The target is human cyclin-dependent kinases regulatory subunit 2: MAHKQIYYSDKYFDEHYEYRHVMLPRELSKQVPKTHLMSEEEWRRLGVQQSLGWVHYMIHEPEPHILLFRRPLPKDQQK

The starting antibody Fv, numbered sequentially along each chain: VH: QVQLVQSGAEVKKPGASVKVSCKAFGYTSLLYFMHWVRQAPGQGLEWVGWIILIEGVKNYAQKFQGRVTMTRDTSISTAYMELSRLRSDDTAVYYCARSSVFRGALDIWGQGTMVTVSS VL: DIQMTQSPSSVSASVGDRVTIACRASESVGKSLNWYQQRPGKAPQLLIYAASNLASGVPSRFSGSGSGTDFTLTINSLQPEDFATYYCQQSSGIRMTFGGGTKLEIK

Predicted complex (target, then binder):
């Protein structure tokens, strides 16, 4: 089995955001910047494929190969 | 080598509240769901809800909506479940259990906390 | 919520027997179905994740199969330590649900 796939978590939600996280294979994770949060162009260049509006919002130091994304919920879905 | 350690047994009267803690050892990540699952004496497993440690997002079983509050303290890797307006049928062992954000399987379980509600 | 139905609720068997336990979901859960073993007086332990994958340290006599709504746990050549209660659990929905459990007793 190839261990070179990007894995996408299911989504989960709070009152204002939806969240999704992405696990990179080892070779791609080496290309993740350690000094800044990636722009949409940057993470799409790594091969991450997801709809518009996702923001790389945090670096989780223990597991930097897991990218943390969130985006605002539409106003009619907010509590 | 990851271990979940829960607070000790509780005895409560109907109408009171109980707060159970679950501390994670040997694991530095906050990127996991902590679930709470209860088991009344001689009964099966009942999912109560989860909280994700990193964001504090919560999801409760409908049955417990309005009576349960899940919180966490990331500085000590601890999750809490508080159940209010206790009834005798809330008597159960309450387990915490962990899942990753990529799998829904509960791969590590705490030892359980017996909560007894008696009049 | 997705309801999980286990059958049988109990089964008596002898050491060395083959046992099959069924779990049915009220709607498709894909492969997001997990199995747990609970020995008397102990916390549950993960046996099978994603329908068919053995958890770390689980003996190969355990196997899981199925997808969608119908799932089975099979224990080949029962050992004395296998007498326990078994639960299925779906992790497809927003809210997790467990089956009612299957108690495996020594004959």
């Amino acid at each position: 089995m190839a261990h070179k796939q990007i894995y996408y978590s299911d989504k989960y939600f709070d009152e204002h955001y939806e969240y999704r996280h992405v696990m990179l294979p080892r070779e791609l994770s080496k290309q993740v910047p350690k000094t800044h949060l990636m722009s949409e162009e940057e993470w799409r260049r790594l091969g991450v494929q997801q709809s518009l509006g996702w923001v790389h919002y945090m670096i989780h130091e223990p597991e930097p190969h897991i990218l943390l994304f969130r985006r605002p919920l539409p106003k009619d879905q907010q509590k | 080598q990851v271990q979940l350690v829960q607070s000790g047994a509780e005895v409560k009267k109907p109408g009171a509240s109980v707060k159970v803690s679950c501390k994670a050892f040997g694991y530095t990540s906050l990127l996991y769901f902590m679930h709470w699952v209860r088991q009344a004496p001689g009964q099966g497993l009942e999912w109560v809800g989860w909280i994700i440690l990193i964001e504090g997002v919560k999801n409760y079983a409908q049955k417990f909506q309005g009576r349960v509050t899940m919180t966490r303290d990331t500085s000590i890797s601890t999750a809490y479940m508080e159940l209010s307006r206790l009834r005798s049928d809330d008597t159960a062992v309450y387990y915490c259990a962990r899942s990753s954000v990529f799998r829904g399987a509960l791969d590590i379980w705490g030892q359980g906390t017996m909560v007894t509600v008696s009049s | 919520d997705i309801q999980m139905t286990q059958s049988p609720s109990s089964v008596s068997a002898s050491v060395g027997d083959r046992v099959t336990i069924a779990c049915r979901a009220s709607e498709s859960v894909g492969k997001s179905l997990n199995w747990y073993q609970q020995r008397p007086g102990k916390a549950p332990q993960l046996l099978i994740y994603a329908a068919s994958n053995l958890a770390s340290g689980v003996p190969s006599r355990f196997s899981g199969s199925g997808s969608g709504t119908d799932f089975t746990l099979t224990i080949n050549s029962l050992q004395p330590e296998d007498f326990a209660t078994y639960y299925c659990q779906q992790s497809s929905g927003i809210r997790m649900t467990f089956g009612g459990g299957t108690k495996l007793e020594i004959k």

Nothing here is measured; all structures and effects on binding are computed predictions.

Problem: A candidate has asparagine in place of VH Leu31, which in CDR-H1 touches target His21, Ile66 and Leu68, and glutamine in place of VL Ile94, a CDR-L3 residue without steady contact. Does it gain or lose affinity?

Solution: It loses much predicted affinity, so the starting sequence remains the working design. VH Asn31 hydrogen-bonds to target His21 and VL Gln94 meets target Phe13, but VH Ser29 and Leu30 lose their hydrogen bonds to target His60. That rearrangement may be costly in this setting.

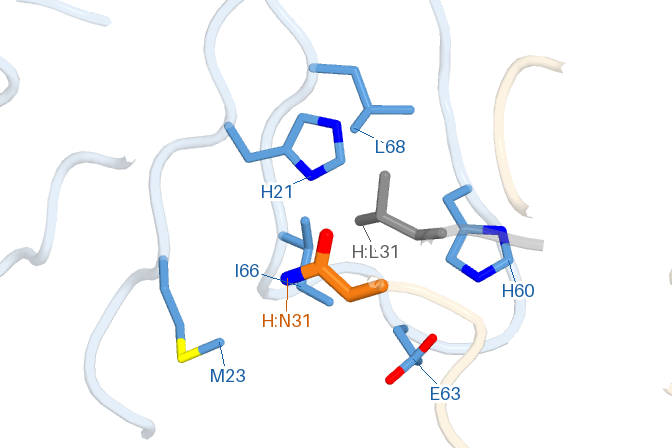
Asparagine in place of VH Leu31 near target His21, His60 and Ile66, with the old side chain gray, the new orange and target residues blue. Dashes in these pictures mark polar contacts in a single prediction; a bond that most other predictions lack is treated as absent in the text.

Problem: Glutamine in place of VL Ile94 now accompanies valine in place of VH Ile54, which in CDR-H2 rests against target Met58 and His60. Does binding improve?

Solution: Yes, predicted binding improves slightly, and both changes are kept. VH Val54 only grazes the target, VL Gln94 meets target Phe13, and VH Glu55 settles against target Tyr57. Since the glutamine is tolerated here, the earlier loss probably involves VH Asn31.

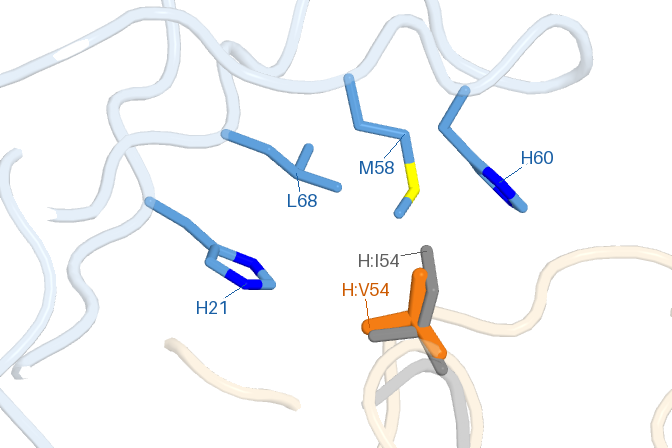
Valine in place of VH Ile54, near target Met58, His60 and Leu68.

Problem: Asparagine returns in place of VH Leu31, which lies against target His21, His60, Glu63, Ile66 and Leu68. Asparagine also stands in place of VH Glu55, a CDR-H2 residue hydrogen-bonded to target Tyr12, His21 and Tyr57. Outside the contacts come serine in place of VL Lys31 and glutamine in place of VL Ala55. Would you expect this to destabilise the complex?

Solution: No, the complex is predicted to be stabilised, and all four changes carry forward. VH Asn31 hydrogen-bonds to target His21 and Glu63, while VH Asn55 bonds to target Tyr12 and Tyr57. Removing the glutamate may free target His21 for VH Asn31, though no change is tested alone.

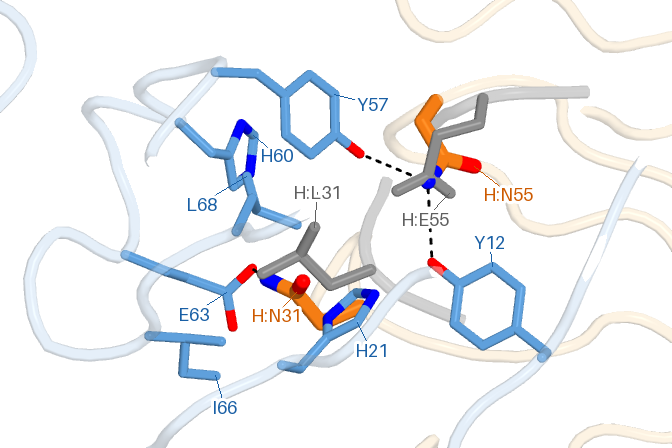
Asparagines in place of VH Leu31 and Glu55, with target Tyr12, His21, Tyr57 and Glu63.

Problem: Leucine stands in place of VH Phe33, a CDR-H1 neighbour of target Tyr12, and valine in place of VL Gln94, which touches target Tyr12 and Phe13 and hydrogen-bonds to the latter's backbone. Could this give a tighter hold?

Solution: No, the modelled hold is far looser, and neither change stays. Both positions lose target Tyr12. VL Val94 still touches target Phe13, but its side chain cannot hydrogen-bond. Either loss could matter.

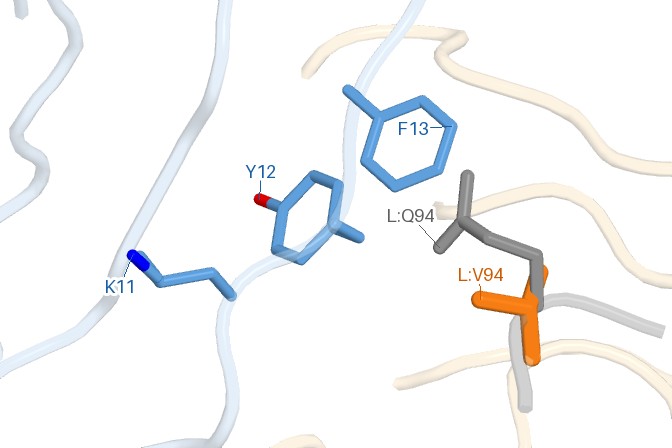
Valine in place of VL Gln94, beside target Lys11, Tyr12 and Phe13.

Problem: CDR-H3 takes tyrosine in place of VH Val101, which touches target His21, and methionine in place of VH Phe102, which nestles among target Tyr7, Tyr8, Ser9, His21, Val22, Met23 and Ile66. Is this beneficial for engagement?

Solution: No, it is predicted to be highly detrimental, and the working design stands. VH Tyr101 reaches more of the target, but VH Met102 loses target His21, Val22 and Ile66. A flexible chain probably fills this site less well than a broad ring.

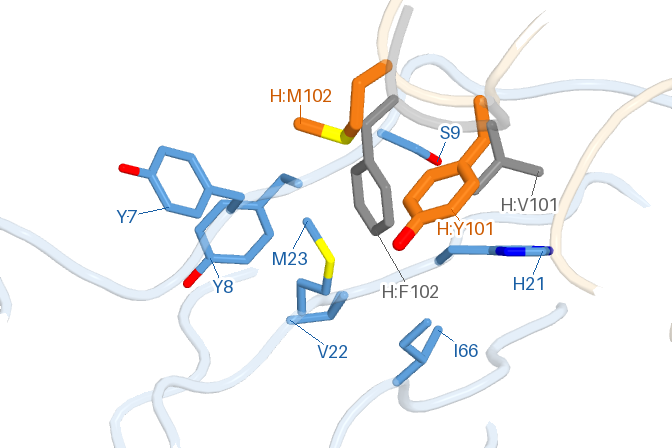
Tyrosine and methionine in place of VH Val101 and Phe102, among target Tyr7, His21 and Met23.

Problem: Valine comes in place of VH Ile52, which in CDR-H2 touches target Tyr12, and glutamine in place of VH Ser99, a CDR-H3 residue with no lasting contact. Is affinity gained or lost?

Solution: A little predicted affinity is gained, and both changes are adopted. VH Val52 retains target Tyr12, VH Gln99 stays out of contact, and VH Val101 reaches target Ser9. A subtle settling of the loops may explain the gain.

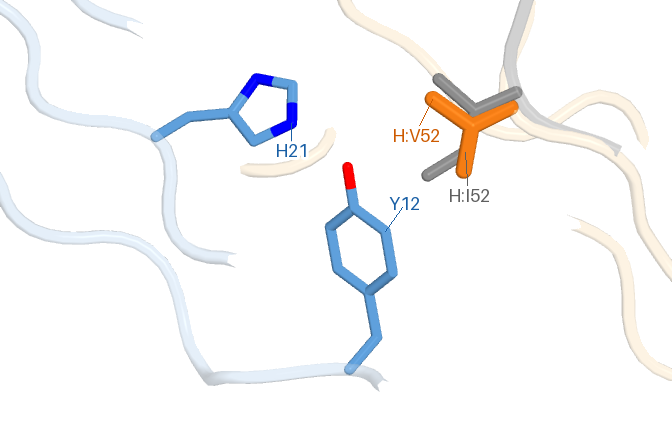
Valine in place of VH Ile52, with target Tyr12 and His21.

Problem: Tryptophan stands in place of VH Asn31, the hydrogen-bond partner of target His21 and Glu63, and valine in place of VH Phe33, which touches target Tyr12. Does binding improve on the working design?

Solution: No, computed binding declines sharply, and the candidate is dropped. VH Trp31 lies against target His21, Met23 and Ile66 but lacks the bond to Glu63, while VH Val33 and Val101 lose their target contacts. Too much bulk at one position and too little at the other may both contribute.

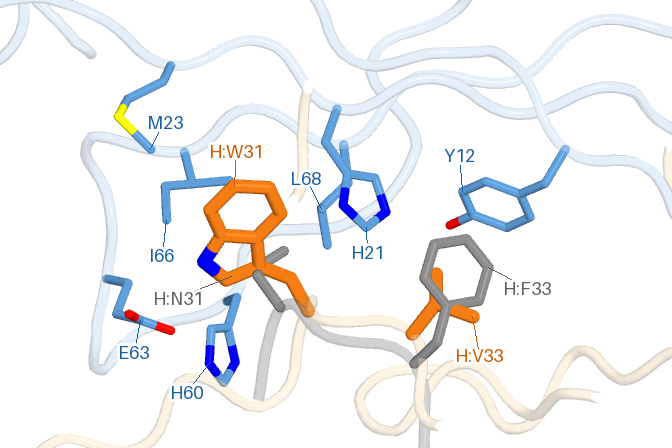
Tryptophan and valine in place of VH Asn31 and Phe33, near target Tyr12, His21 and Glu63.

Problem: Threonine comes in place of VH Val101, beside target His21, and valine in place of VH Phe102, whose ring spans target Tyr7 to Ser9 and His21 to Met23. Would this destabilise the complex?

Solution: Yes, severe destabilisation is predicted, so both changes are discarded. The binder's placement is too uncertain for new contacts to be read. Losing the large aromatic side chain is a plausible cause.

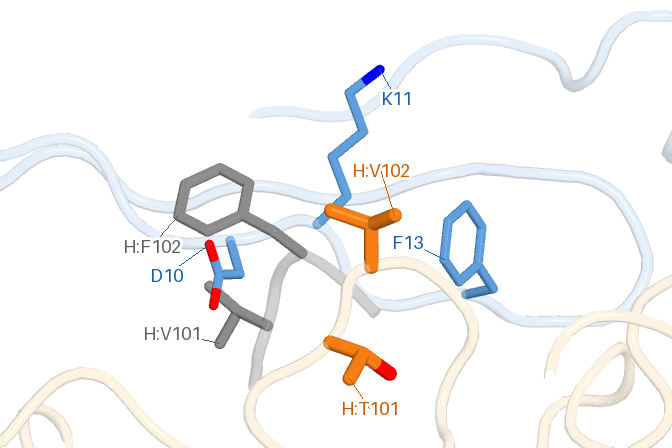
Threonine and valine in place of VH Val101 and Phe102, with the old binder overlaid on the new pose near target Asp10, Lys11 and Phe13.

Problem: A candidate has phenylalanine in place of VH Asn31, which bonds to target His21 and Glu63, and threonine in place of VH Val57, which in CDR-H2 touches target Tyr12 and Tyr19. Could the hold tighten?

Solution: No, a looser hold is expected, and the working design is unchanged. VH Phe31 spreads over target His21, His60, Glu63, Ile66 and Leu68 without hydrogen bonds, and VH Thr57 loses target Tyr19. The missing bonds, or a polar group beside the tyrosine rings, may be responsible.

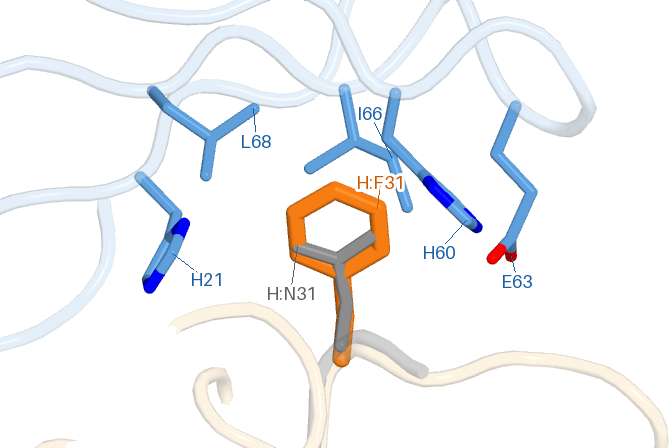
Phenylalanine in place of VH Asn31, near target His21, Glu63 and Leu68.

Problem: Tyrosine stands in place of VH Phe33, against target Tyr12, and leucine in place of VL Gln94, which bonds to the backbone of target Phe13. Can this be regarded as beneficial?

Solution: No, it is modelled as strongly detrimental and is set aside. No reliable binding geometry emerges, so contacts cannot explain the result. Leucine, like valine earlier, lacks glutamine's hydrogen-bonding amide, but the added tyrosine hydroxyl could also interfere.

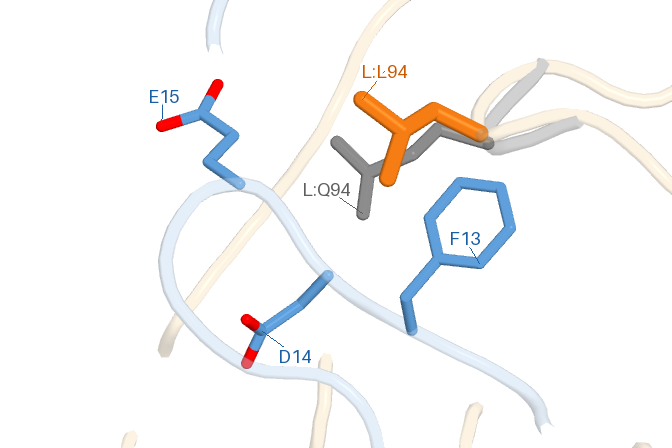
Leucine in place of VL Gln94, with the old binder overlaid on the new pose near target Phe13, Asp14 and Glu15.

Problem: Histidine comes in place of VH Asn31, partner of target His21 and Glu63, and methionine in place of VH Phe33, next to target Tyr12. Does affinity rise or fall?

Solution: Neither; predicted affinity is about the same, and the working design stays. VH His31 keeps a hydrogen bond to target His21, and VH Met33 still reaches target Tyr12. Each seems to preserve enough of its predecessor's role.

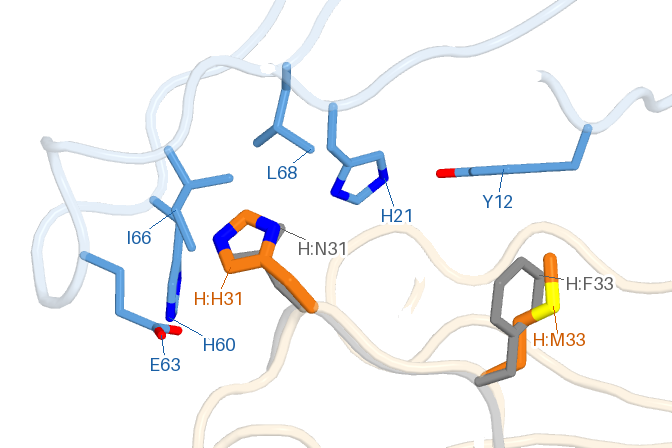
Histidine and methionine in place of VH Asn31 and Phe33, with target Tyr12, His21 and Glu63.

Problem: Leucine returns in place of VH Asn31, which bonds to target His21 and Glu63, alongside serine in place of VH Gly104, a CDR-H3 residue without steady contact. Is binding improved?

Solution: No, predicted binding declines, and neither change is kept. VH Leu31 touches target His60, Glu63, Ile66 and Leu68 but leaves His21, while VH Ser104 finds no partner. The lost hydrogen bonds may matter, or replacing glycine may constrain the loop.

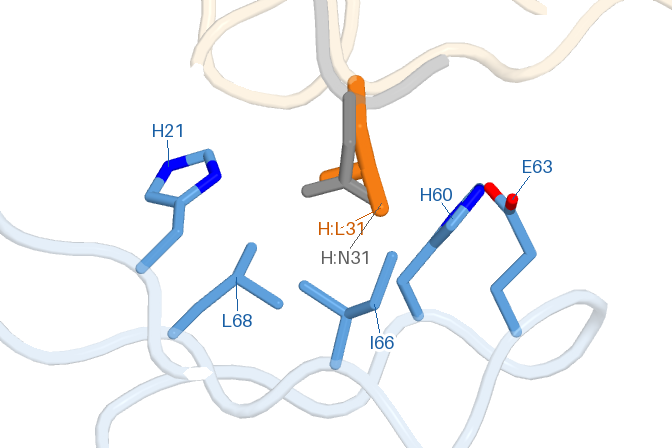
Leucine in place of VH Asn31, among target His21, His60, Glu63 and Ile66.

Problem: Leucine stands in place of VH Ser100 in CDR-H3, and lysine in place of VL Ser32 in CDR-L1. Neither serine steadily touches the target. Would you expect a less stable complex?

Solution: No, it is computed to be slightly more stable, and both changes join the working design. VL Lys32 forms a salt bridge with target Asp10, while VH Leu100 stays clear. The charge pairing is the likelier contributor, though it is not tested separately.

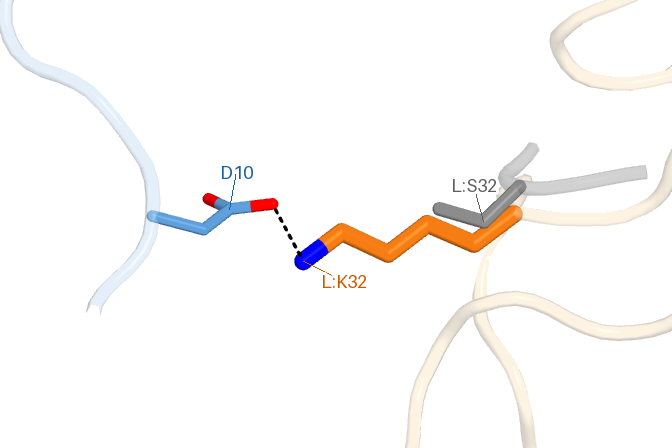
Lysine in place of VL Ser32, beside target Asp10.

Problem: Phenylalanine stands in place of VH Asn31, which bonds to target His21 and Glu63. At non-contacting loop positions come aspartate in place of VH Leu100, glycine in place of VH Ala105 and isoleucine in place of VL Val29. Could these give a tighter hold?

Solution: No, the predicted hold stays similar, and the changes are not adopted. VH Phe31 again trades hydrogen bonds for broader packing, while VH Tyr27 gains a hydrogen bond to target Glu63, which may compensate.

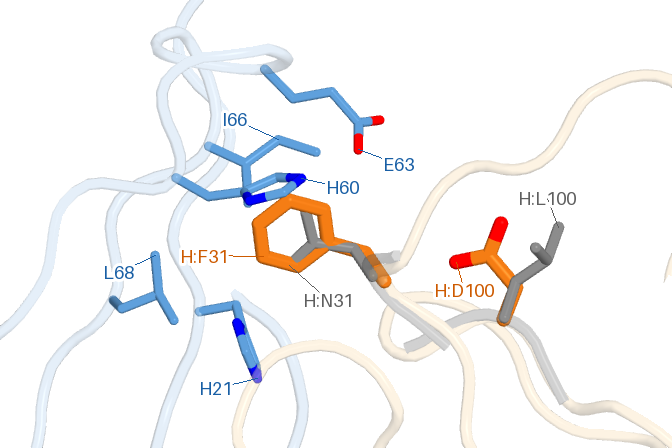
Phenylalanine and aspartate in place of VH Asn31 and Leu100, with target His21, Glu63 and Ile66.

The best design overall, predicted to bind far better than the start and with a confidently modelled interface, is: VH: QVQLVQSGAEVKKPGASVKVSCKAFGYTSLNYFMHWVRQAPGQGLEWVGWIVLVNGVKNYAQKFQGRVTMTRDTSISTAYMELSRLRSDDTAVYYCARQLVFRGALDIWGQGTMVTVSS VL: DIQMTQSPSSVSASVGDRVTIACRASESVGSKLNWYQQRPGKAPQLLIYAASNLQSGVPSRFSGSGSGTDFTLTINSLQPEDFATYYCQQSSGQRMTFGGGTKLEIK

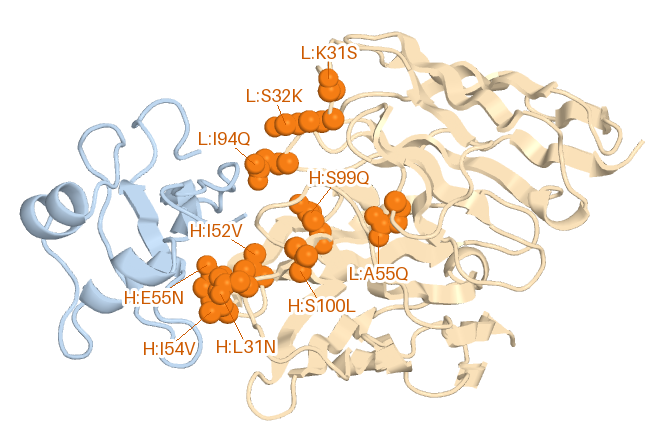
The whole final complex, with the target pale blue, the binder pale orange and side chains that differ from the start as orange spheres.

The predictions favor phenylalanine at VH 102, among target Tyr7 to Ser9, His21 to Met23 and Ile66, with VH Val101 alongside. Around target Tyr12 they favor hydrophobic packing from VH Phe33, Trp50, Val52 and Val57, although methionine appears tolerable at VH 33. VH Val54 adds a compact contact with target His60 and Leu68.

They also favor well-placed polar groups: VH Ser29 for target Glu63, VH Asn55 for target Tyr12 and Tyr57, VL Gln94 for the backbone of target Phe13, and VL Lys32 for target Asp10. VH 31 depends on its surroundings. Asparagine, bonding to target His21 and Glu63, is favored alongside VH Val54 and Asn55 but fares poorly in the earlier setting, and histidine or phenylalanine can match it in some combinations.

With the caution that changes always come in groups, the predictions argue against removing the ring at VH 102, leucine or valine at VH 33, tryptophan at VH 31, and a nonpolar side chain in place of VL Gln94.